The target is NADH:ubiquinone oxidoreductase subunit F (NADH-binding) from Erysipelotrichaceae, possibly a single domain of it: MMYKYYIDVVTLVGKEGQLQPLFVRWQEKTYKIDQVLAKQEKFSPAGGCGVCYKCRFGSQIRNLYWEKDRWFLESEVKVSDI

The starting antibody Fv, numbered sequentially along its heavy (H:) and light (L:) chains: VH: EVKLVESGGGLGQPGGSLRLSCATSGFTFSDYYMNWARQPPGKALEWLGFIFNTKMGETTEYSASVKGRFTISRDNSQGILYLQMNTLRAEDSATYYCARENNYPMDYWGQGTSVTVSS VL: DVLMTQTPLSLPVSLGDQASISCRFSQSPPPGLFSDYLEWYLQKSGQSPKLLIYKASNRASGVPDRFSGSGSGTDFTLKISRVEAEDLGVYYCFQNIIIPLTFGGGTKLEIK

Here is the predicted structure of the unmutated complex.
Amino acid sequence: MMYKYYIDVVTLVGKEGQLQPLFVRWQEKTYKIDQVLAKQEKFSPAGGCGVCYKCRFGSQIRNLYWEKDRWFLESEVKVSDI
Amino acid sequence: EVKLVESGGGLGQPGGSLRLSCATSGFTFSDYYMNWARQPPGKALEWLGFIFNTKMGETTEYSASVKGRFTISRDNSQGILYLQMNTLRAEDSATYYCARENNYPMDYWGQGTSVTVSS
Amino acid sequence: DVLMTQTPLSLPVSLGDQASISCRFSQSPPPGLFSDYLEWYLQKSGQSPKLLIYKASNRASGVPDRFSGSGSGTDFTLKISRVEAEDLGVYYCFQNIIIPLTFGGGTKLEIK
């Protein structure tokens, strides 16, 4: 099951409107994006649609979506509240 | 052959400034993230900061120990990485290393340049 | 900041011994969103650091297979199956994803 998490992303916005995600902030930690492997407009199996940025975070690859005016991250794991 | 060579080290005064250079060759410099680290005599390595490659906007990040005092920049046309060190302190005395990073960690390091800050 | 604790601080060995060095993170990785990006470096006396292991278990080019990395979560280990004289020096772990990036405190591998 895929989960959708809206997430803070430090983003460079170019003067011609281009977006480049740089860091993800989660639980008061800042994670470096090591590489953006691809970007493509598509639907997320977690629900929603936008420009999908396939990002490398260390050894993990995660899809980071720009959905209109917000970023969300796909995850196979439900990040608990409790 | 990938090469990194630091220079610009020497004796500094507290409150003064130094500028370190890291001359690179053997790779397309603008494609790589670049890091600075240091090692005080007889102590552990300390990461200081990095600068993104050109595609990622060349944005910088710093450790808390140097943020606001040190500035990392790059000259992609000459393949040179810089560390501008302002408001020097005695605890900045160390060997300073530059290192290349891509999808792999810091895979190539320079030989280091020594900085001594004394009154 | 992510603190990384290396043990032991000093590891005296005889040539040919097996050596084991531990690196422990102060915080668990967040559940399921991101992995830690752990590296191991060797710094020989008077030299710059040299990459040994990246992504916890992958040997860098030219690193002998007597070096192996393992671990996950908060606990990571570097093993040397038969210590040679060229392996002496200070070993550092490094995490390369959470800002600020951080080194461990180092483990000195030295002759008894």

All structures and binding outcomes here are computed predictions rather than measurements.

## Candidate 1: H:Phe50Asp

Introduced into the starting binder, H:Phe50Asp is predicted to impair binding severely. The CDR-H2 phenylalanine packs against the target's Phe23 and Lys32 (target residues carry no prefix), whereas the variant yields no reliable pose. A short carboxylate probably cannot replace the ring's broad nonpolar surface, even with a lysine nearby.

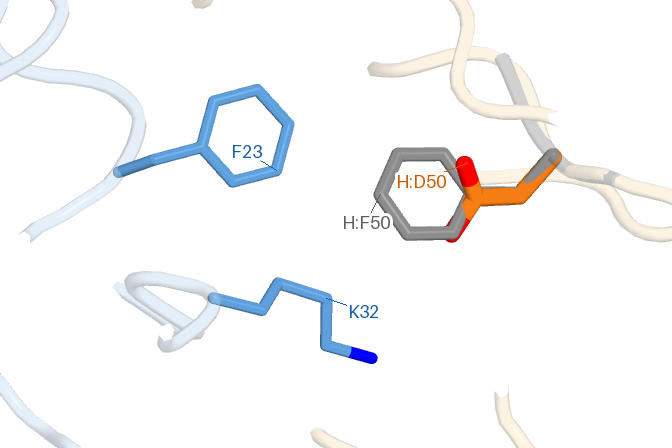
H:Phe50Asp overlaid on the earlier pose near Phe23 and Lys32, with the old side chain gray, the new one orange and target residues blue. Each close-up shows one of several predicted models, with close polar atoms joined by dashes; the text goes by what most predictions agree on, which may be fewer bonds.

## Candidate 2: H:Met56Val

H:Met56Val is expected to weaken binding. In CDR-H2, methionine touches Gln20, Leu22 and Ile33, but the shorter valine misses Ile33. Hydrogen bonds from H:Tyr33 to the Ile33 backbone and from H:Asn103 to Gln35 also disappear. Reach seems to matter here.

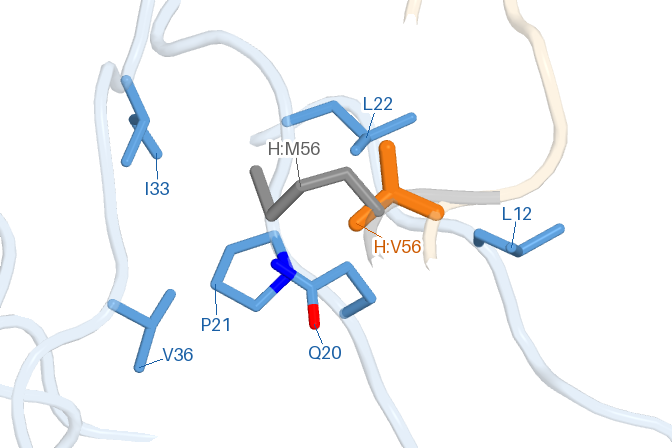
H:Met56Val with target Gln20, Leu22 and Ile33.

## Candidate 3: L:Ile98Leu

The predicted interface with L:Ile98Leu is about as good as that of the best design so far, still the starting one. Both isomers rest against Lys29 and Tyr31, suggesting that branching matters little at this CDR-L3 site. Leucine is not kept.

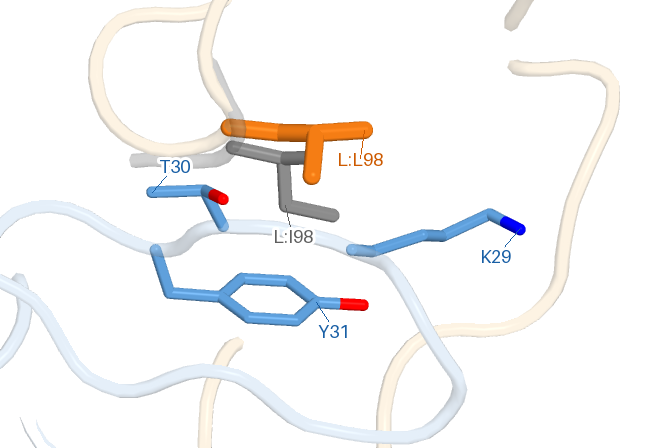
L:Ile98Leu with target Lys29, Thr30 and Tyr31.

## Candidate 4: H:Phe50Leu

H:Phe50Leu marks a large predicted regression, with no dependable pose. Leucine is hydrophobic but smaller and not flat, so the contact with Phe23 and Lys32 may depend on the ring's size and shape.

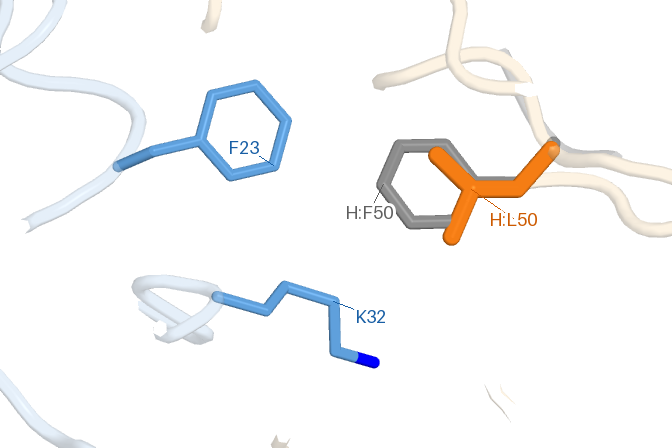
H:Phe50Leu with target Phe23 and Lys32.

## Candidate 5: H:Thr59Asp

The H:Thr59Asp variant is modelled to engage the target far less strongly than the best design so far. The CDR-H2 threonine lies against Leu22, while the variant cannot be placed with confidence. Desolvating a charge beside leucine is a plausible cost.

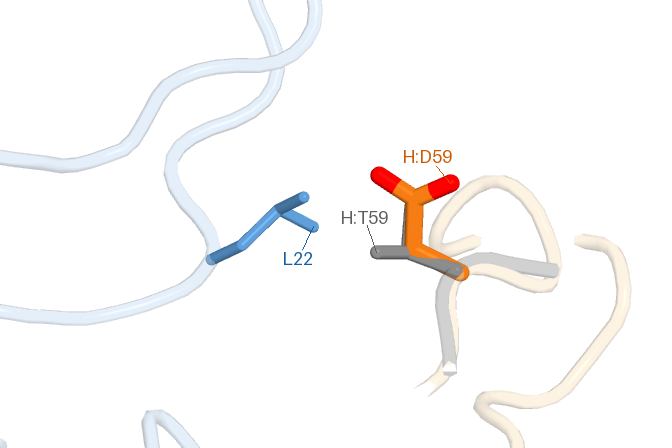
H:Thr59Asp with target Leu22.

## Candidate 6: H:Phe50Asn and L:Gly32Glu

If H:Phe50Asn and L:Gly32Glu are made, predicted binding is much poorer, and no credible pose emerges. Originally, the ring covers Phe23 and Lys32, and the CDR-L1 glycine's backbone hydrogen-bonds to Arg62. Losing the ring could suffice, given the earlier results, so glutamate's own effect is unknown.

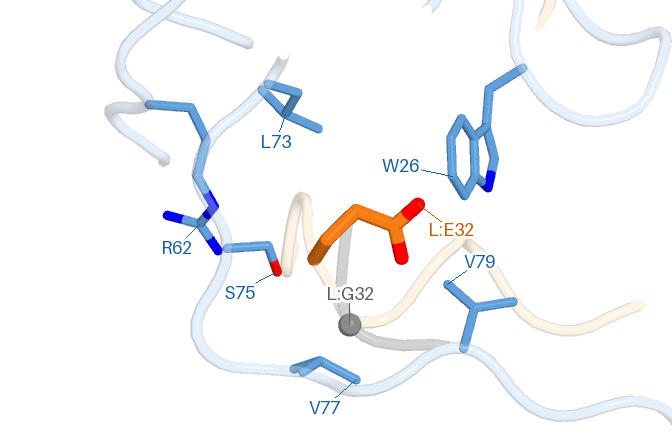
L:Gly32Glu with target Trp26, Arg62 and Leu73.

## Candidate 7: L:Gly32Lys and L:Phe34Val

Introduced together, L:Gly32Lys and L:Phe34Val have little predicted effect on binding. Lysine keeps the backbone bond to Arg62, packs against Asp81 and Ile82, and forms a backbone-to-backbone hydrogen bond with Ile82. Valine retains Tyr31 but gives up phenylalanine's contacts with Val24, Trp26 and Phe57. Gains and losses may cancel, and neither mutation is kept.

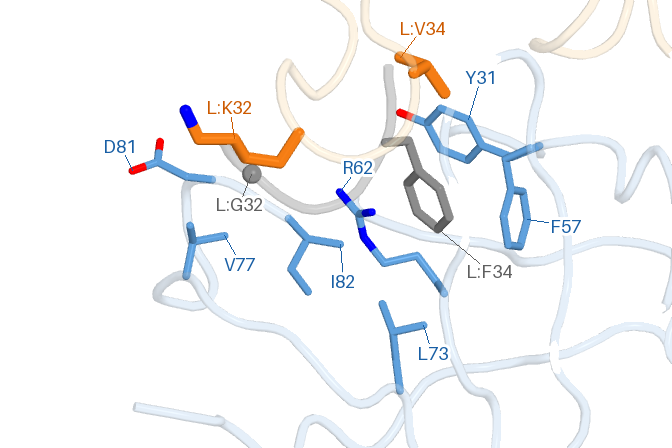
L:Gly32Lys and L:Phe34Val with target Tyr31, Phe57, Arg62, Asp81 and Ile82.

## Candidate 8: H:Phe52Arg

H:Phe52Arg is expected to weaken binding sharply. This CDR-H2 ring sits against Leu22 and Phe23, and its replacement leaves the pose uncertain. Arginine probably suits that nonpolar patch poorly, especially with the positive Lys32 nearby.

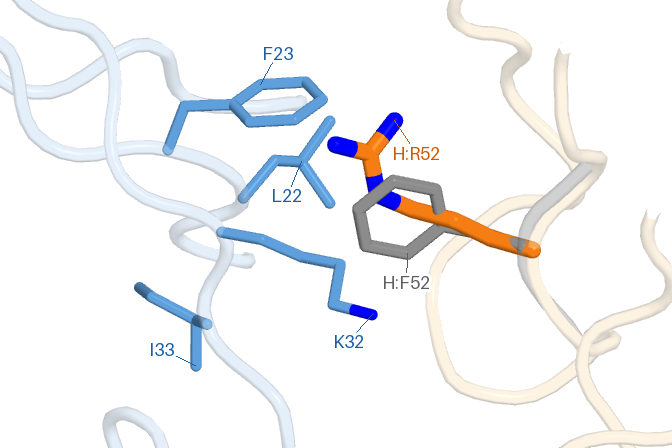
H:Phe52Arg overlaid on the earlier pose, with target Leu22, Phe23 and Lys32.

## Candidate 9: H:Met56Arg

The predicted interface with H:Met56Arg is far better, making this the best design so far. Like methionine, arginine packs against Leu22 and Ile33, but it also hydrogen-bonds to the backbones of Pro21 and Ile33. Elsewhere, the H:Asn103 backbone gains a bond to target Arg56, and H:Tyr33 loses its bond to Ile33. A long side chain with a hydrogen-donating tip apparently suits these backbone carbonyls.

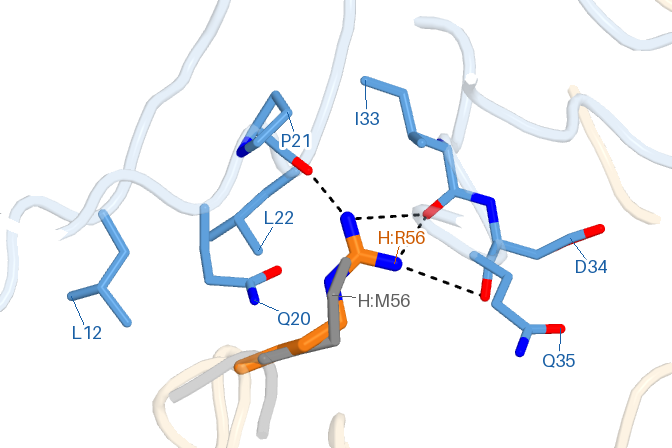
H:Met56Arg with target Pro21, Leu22 and Ile33.

## Candidate 10: L:Tyr37His

L:Tyr37His brings essentially no predicted change from the best design so far and is set aside. Either ring touches Gly58, although L:Ser35 loses a hydrogen bond to the Phe57 backbone. This CDR-L1 contact seems not to need tyrosine's full size.

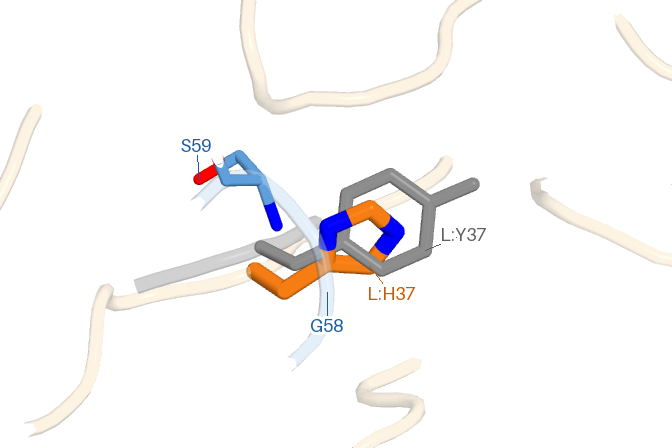
L:Tyr37His with target Gly58 and Ser59.

## Candidate 11: L:Gly32Ser and L:Tyr37Asn

The variant with L:Gly32Ser and L:Tyr37Asn is modelled to engage the target more strongly and becomes the best design so far. Serine preserves the backbone bond to Arg62, and asparagine still touches Gly58. These unchanged contacts do not explain the gain, and neither mutation can be credited alone.

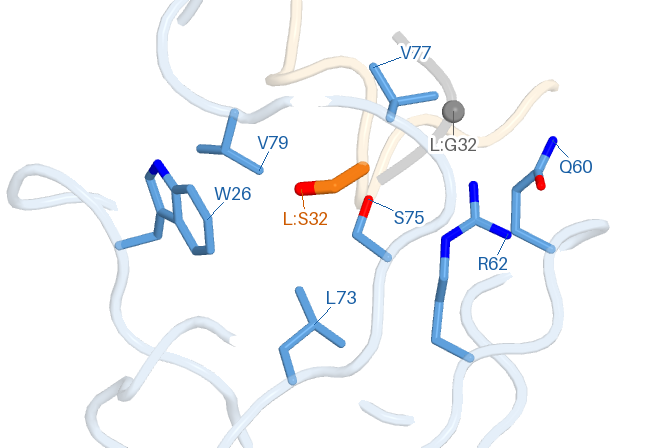
L:Gly32Ser with target Trp26, Gln60 and Arg62.

## Candidate 12: H:Tyr33Glu and H:Tyr104His

If H:Tyr33Glu and H:Tyr104His are made, predicted binding is poorer. In CDR-H1, tyrosine packs against Asp34 and hydrogen-bonds to its backbone; glutamate instead forms a salt bridge with Lys32. In CDR-H3, histidine bonds to target Arg56, where tyrosine had no lasting contact. The new polar contacts may not repay the lost packing, though the mutations' effects cannot be separated.

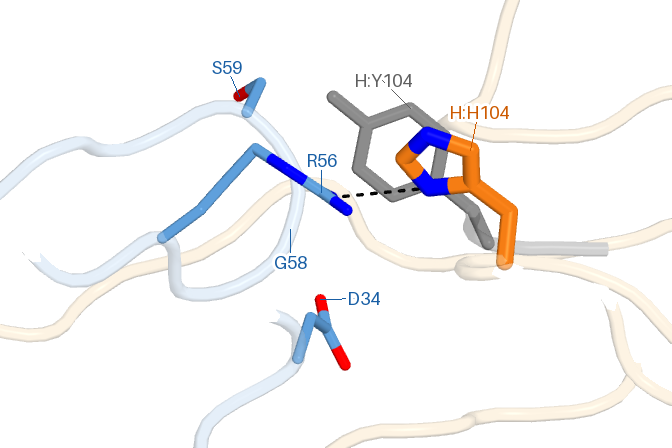
H:Tyr104His with target Asp34, Arg56, Gly58 and Ser59.

## Candidate 13: H:Arg56Phe

Introduced into the best design so far, H:Arg56Phe is predicted to impair binding greatly. Phenylalanine packs against Gln20 and Leu22 but cannot make arginine's hydrogen bonds to the Pro21 and Ile33 backbones. Those bonds, more than bulk, likely account for arginine's advantage.

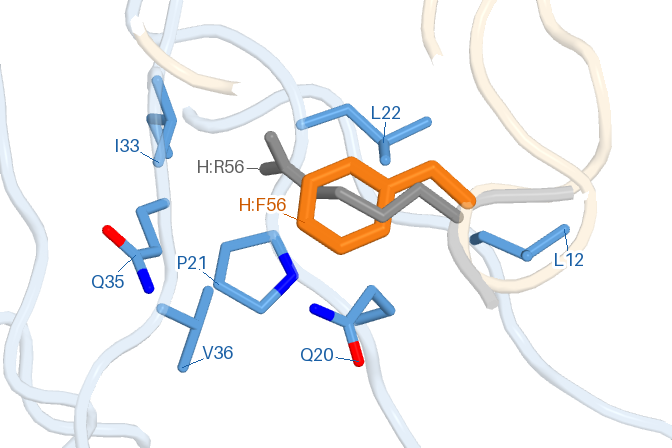
H:Arg56Phe with target Gln20, Pro21, Leu22 and Ile33.

## Candidate 14: L:Pro31Tyr

L:Pro31Tyr is expected to leave binding about as it is and is not retained. Neither residue makes persistent contact with the target from this CDR-L1 position, so the added ring probably has nothing to contribute.

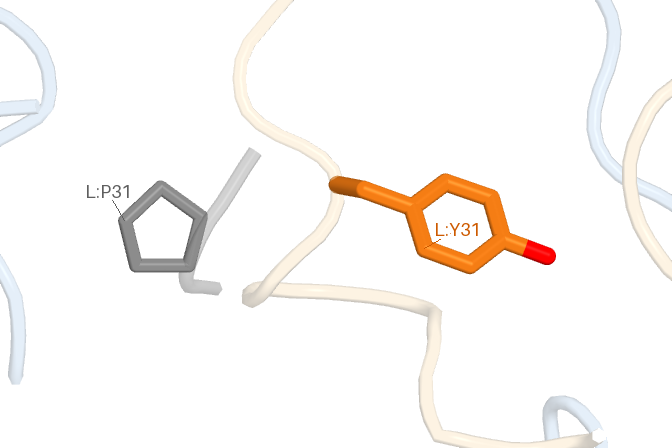
L:Pro31Tyr with the old binder overlaid on the new pose and no target residue near enough to draw.

## Candidate 15: L:Leu33Ile

The predicted interface with L:Leu33Ile roughly equals that of the best design so far, so leucine stays. Both CDR-L1 residues touch Trp26 and Leu73. Isoleucine trades Tyr31 and Phe57 for Arg62 and Val79, adding a backbone hydrogen bond to Arg62. This largely hydrophobic patch appears to accept either shape.

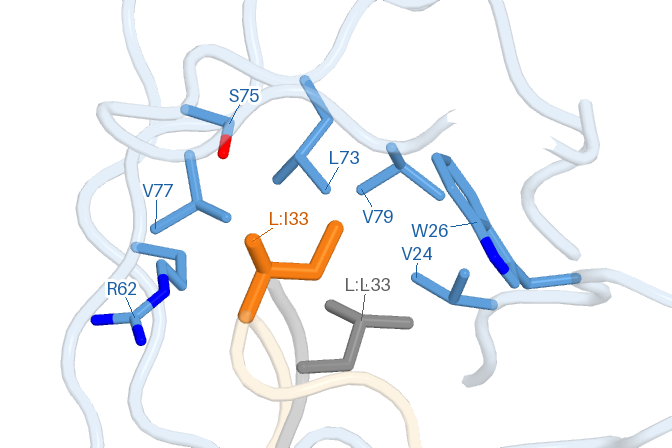
L:Leu33Ile with target Trp26, Arg62, Leu73 and Val79.

## Candidate 16: H:Arg56Tyr and H:Asn103Asp

H:Arg56Tyr with H:Asn103Asp marks a large predicted regression. Tyrosine packs against Gln20 and Leu22 and hydrogen-bonds to the Val36 backbone, but the bonds to Pro21 and Ile33 are gone. In CDR-H3, asparagine only grazes Gln35 and target Arg56, while aspartate's backbone bonds to the latter. Losing arginine could explain the result, as with phenylalanine, but aspartate's share is unknown.

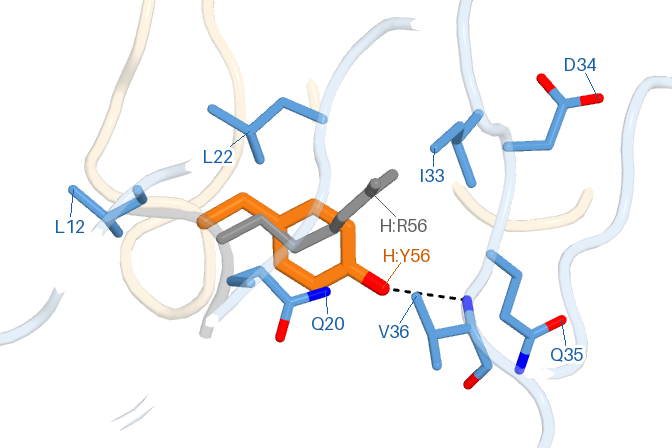
H:Arg56Tyr with target Gln20, Leu22, Ile33 and Val36.

## Candidate 17: L:Phe34Met

The L:Phe34Met variant is modelled to engage the target more strongly and becomes the best design so far. Although this position packed against the target at the start, neither residue now holds a stable contact. Nearby, L:Ser32 gains a hydrogen bond to Asp81 and a backbone-to-backbone bond with Ile82. Flexible methionine may act indirectly, letting CDR-L1 settle against the target's C-terminal end.

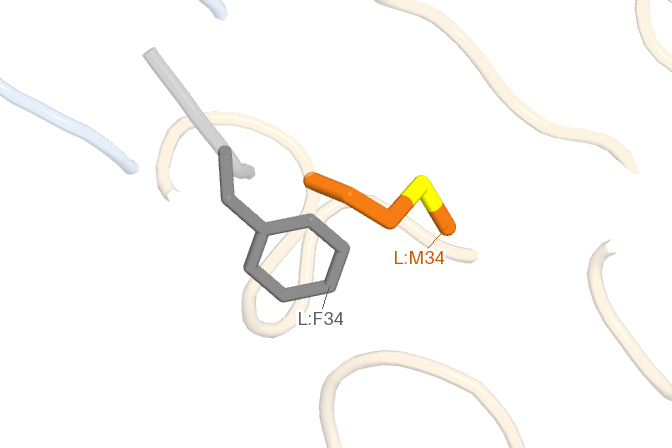
L:Phe34Met, with no target residue near enough to draw.

## Candidate 18: H:Tyr104Gln

If H:Tyr104Gln is made, predicted binding is comparable, and tyrosine is retained. Tyrosine now lies against Gly58 and Ser59, while glutamine touches only Gly58. L:Ser32 exchanges its bond to Asp81 for bonds to Arg62 and the Ile82 backbone, and L:Asp36 loses one to Gln60. The ring appears dispensable.

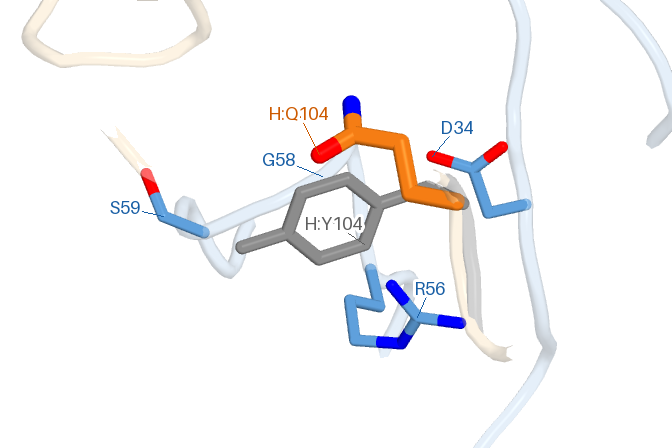
H:Tyr104Gln with target Gly58 and Ser59.

## The resulting design

The best design overall carries H:Met56Arg, L:Gly32Ser, L:Phe34Met and L:Tyr37Asn. It has a confidently modelled interface and is predicted to bind far better than the starting design.

Its sequence is: VH: EVKLVESGGGLGQPGGSLRLSCATSGFTFSDYYMNWARQPPGKALEWLGFIFNTKRGETTEYSASVKGRFTISRDNSQGILYLQMNTLRAEDSATYYCARENNYPMDYWGQGTSVTVSS VL: DVLMTQTPLSLPVSLGDQASISCRFSQSPPPSLMSDNLEWYLQKSGQSPKLLIYKASNRASGVPDRFSGSGSGTDFTLKISRVEAEDLGVYYCFQNIIIPLTFGGGTKLEIK

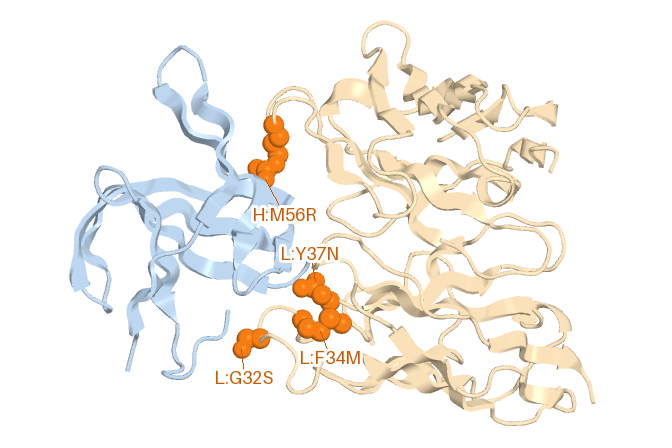
The final complex, with the target pale blue, the binder pale orange and side chains that differ from the start as orange spheres.

## What the predictions favor

The predictions favor a nonpolar core over the target's Leu22, Phe23 and Lys32, built from H:Phe50 and H:Phe52 with the uncharged H:Thr59 alongside. At its edge they favor H:Arg56, long enough to pack against Leu22 and donate hydrogen bonds to the Pro21 and Ile33 backbones. H:Tyr33 covers Asp34, and H:Glu101, never varied, forms a salt bridge with Lys32.

In the light chain, L:Ile97 and L:Ile99, also never varied, pair backbone to backbone with Lys32 and Thr30. Leucine and isoleucine serve equally at L:33 and L:98. The predictions prefer methionine to phenylalanine at L:34, and the small polar pair of L:Ser32 and L:Asn37. In the final model, the serine bonds to Asp81 and Ile82, and the asparagine to Ser59 and the Phe57 backbone.

The changes to avoid are removing the ring at H:50, putting arginine at H:52 or aspartate at H:59, and placing a short or aromatic side chain at H:56.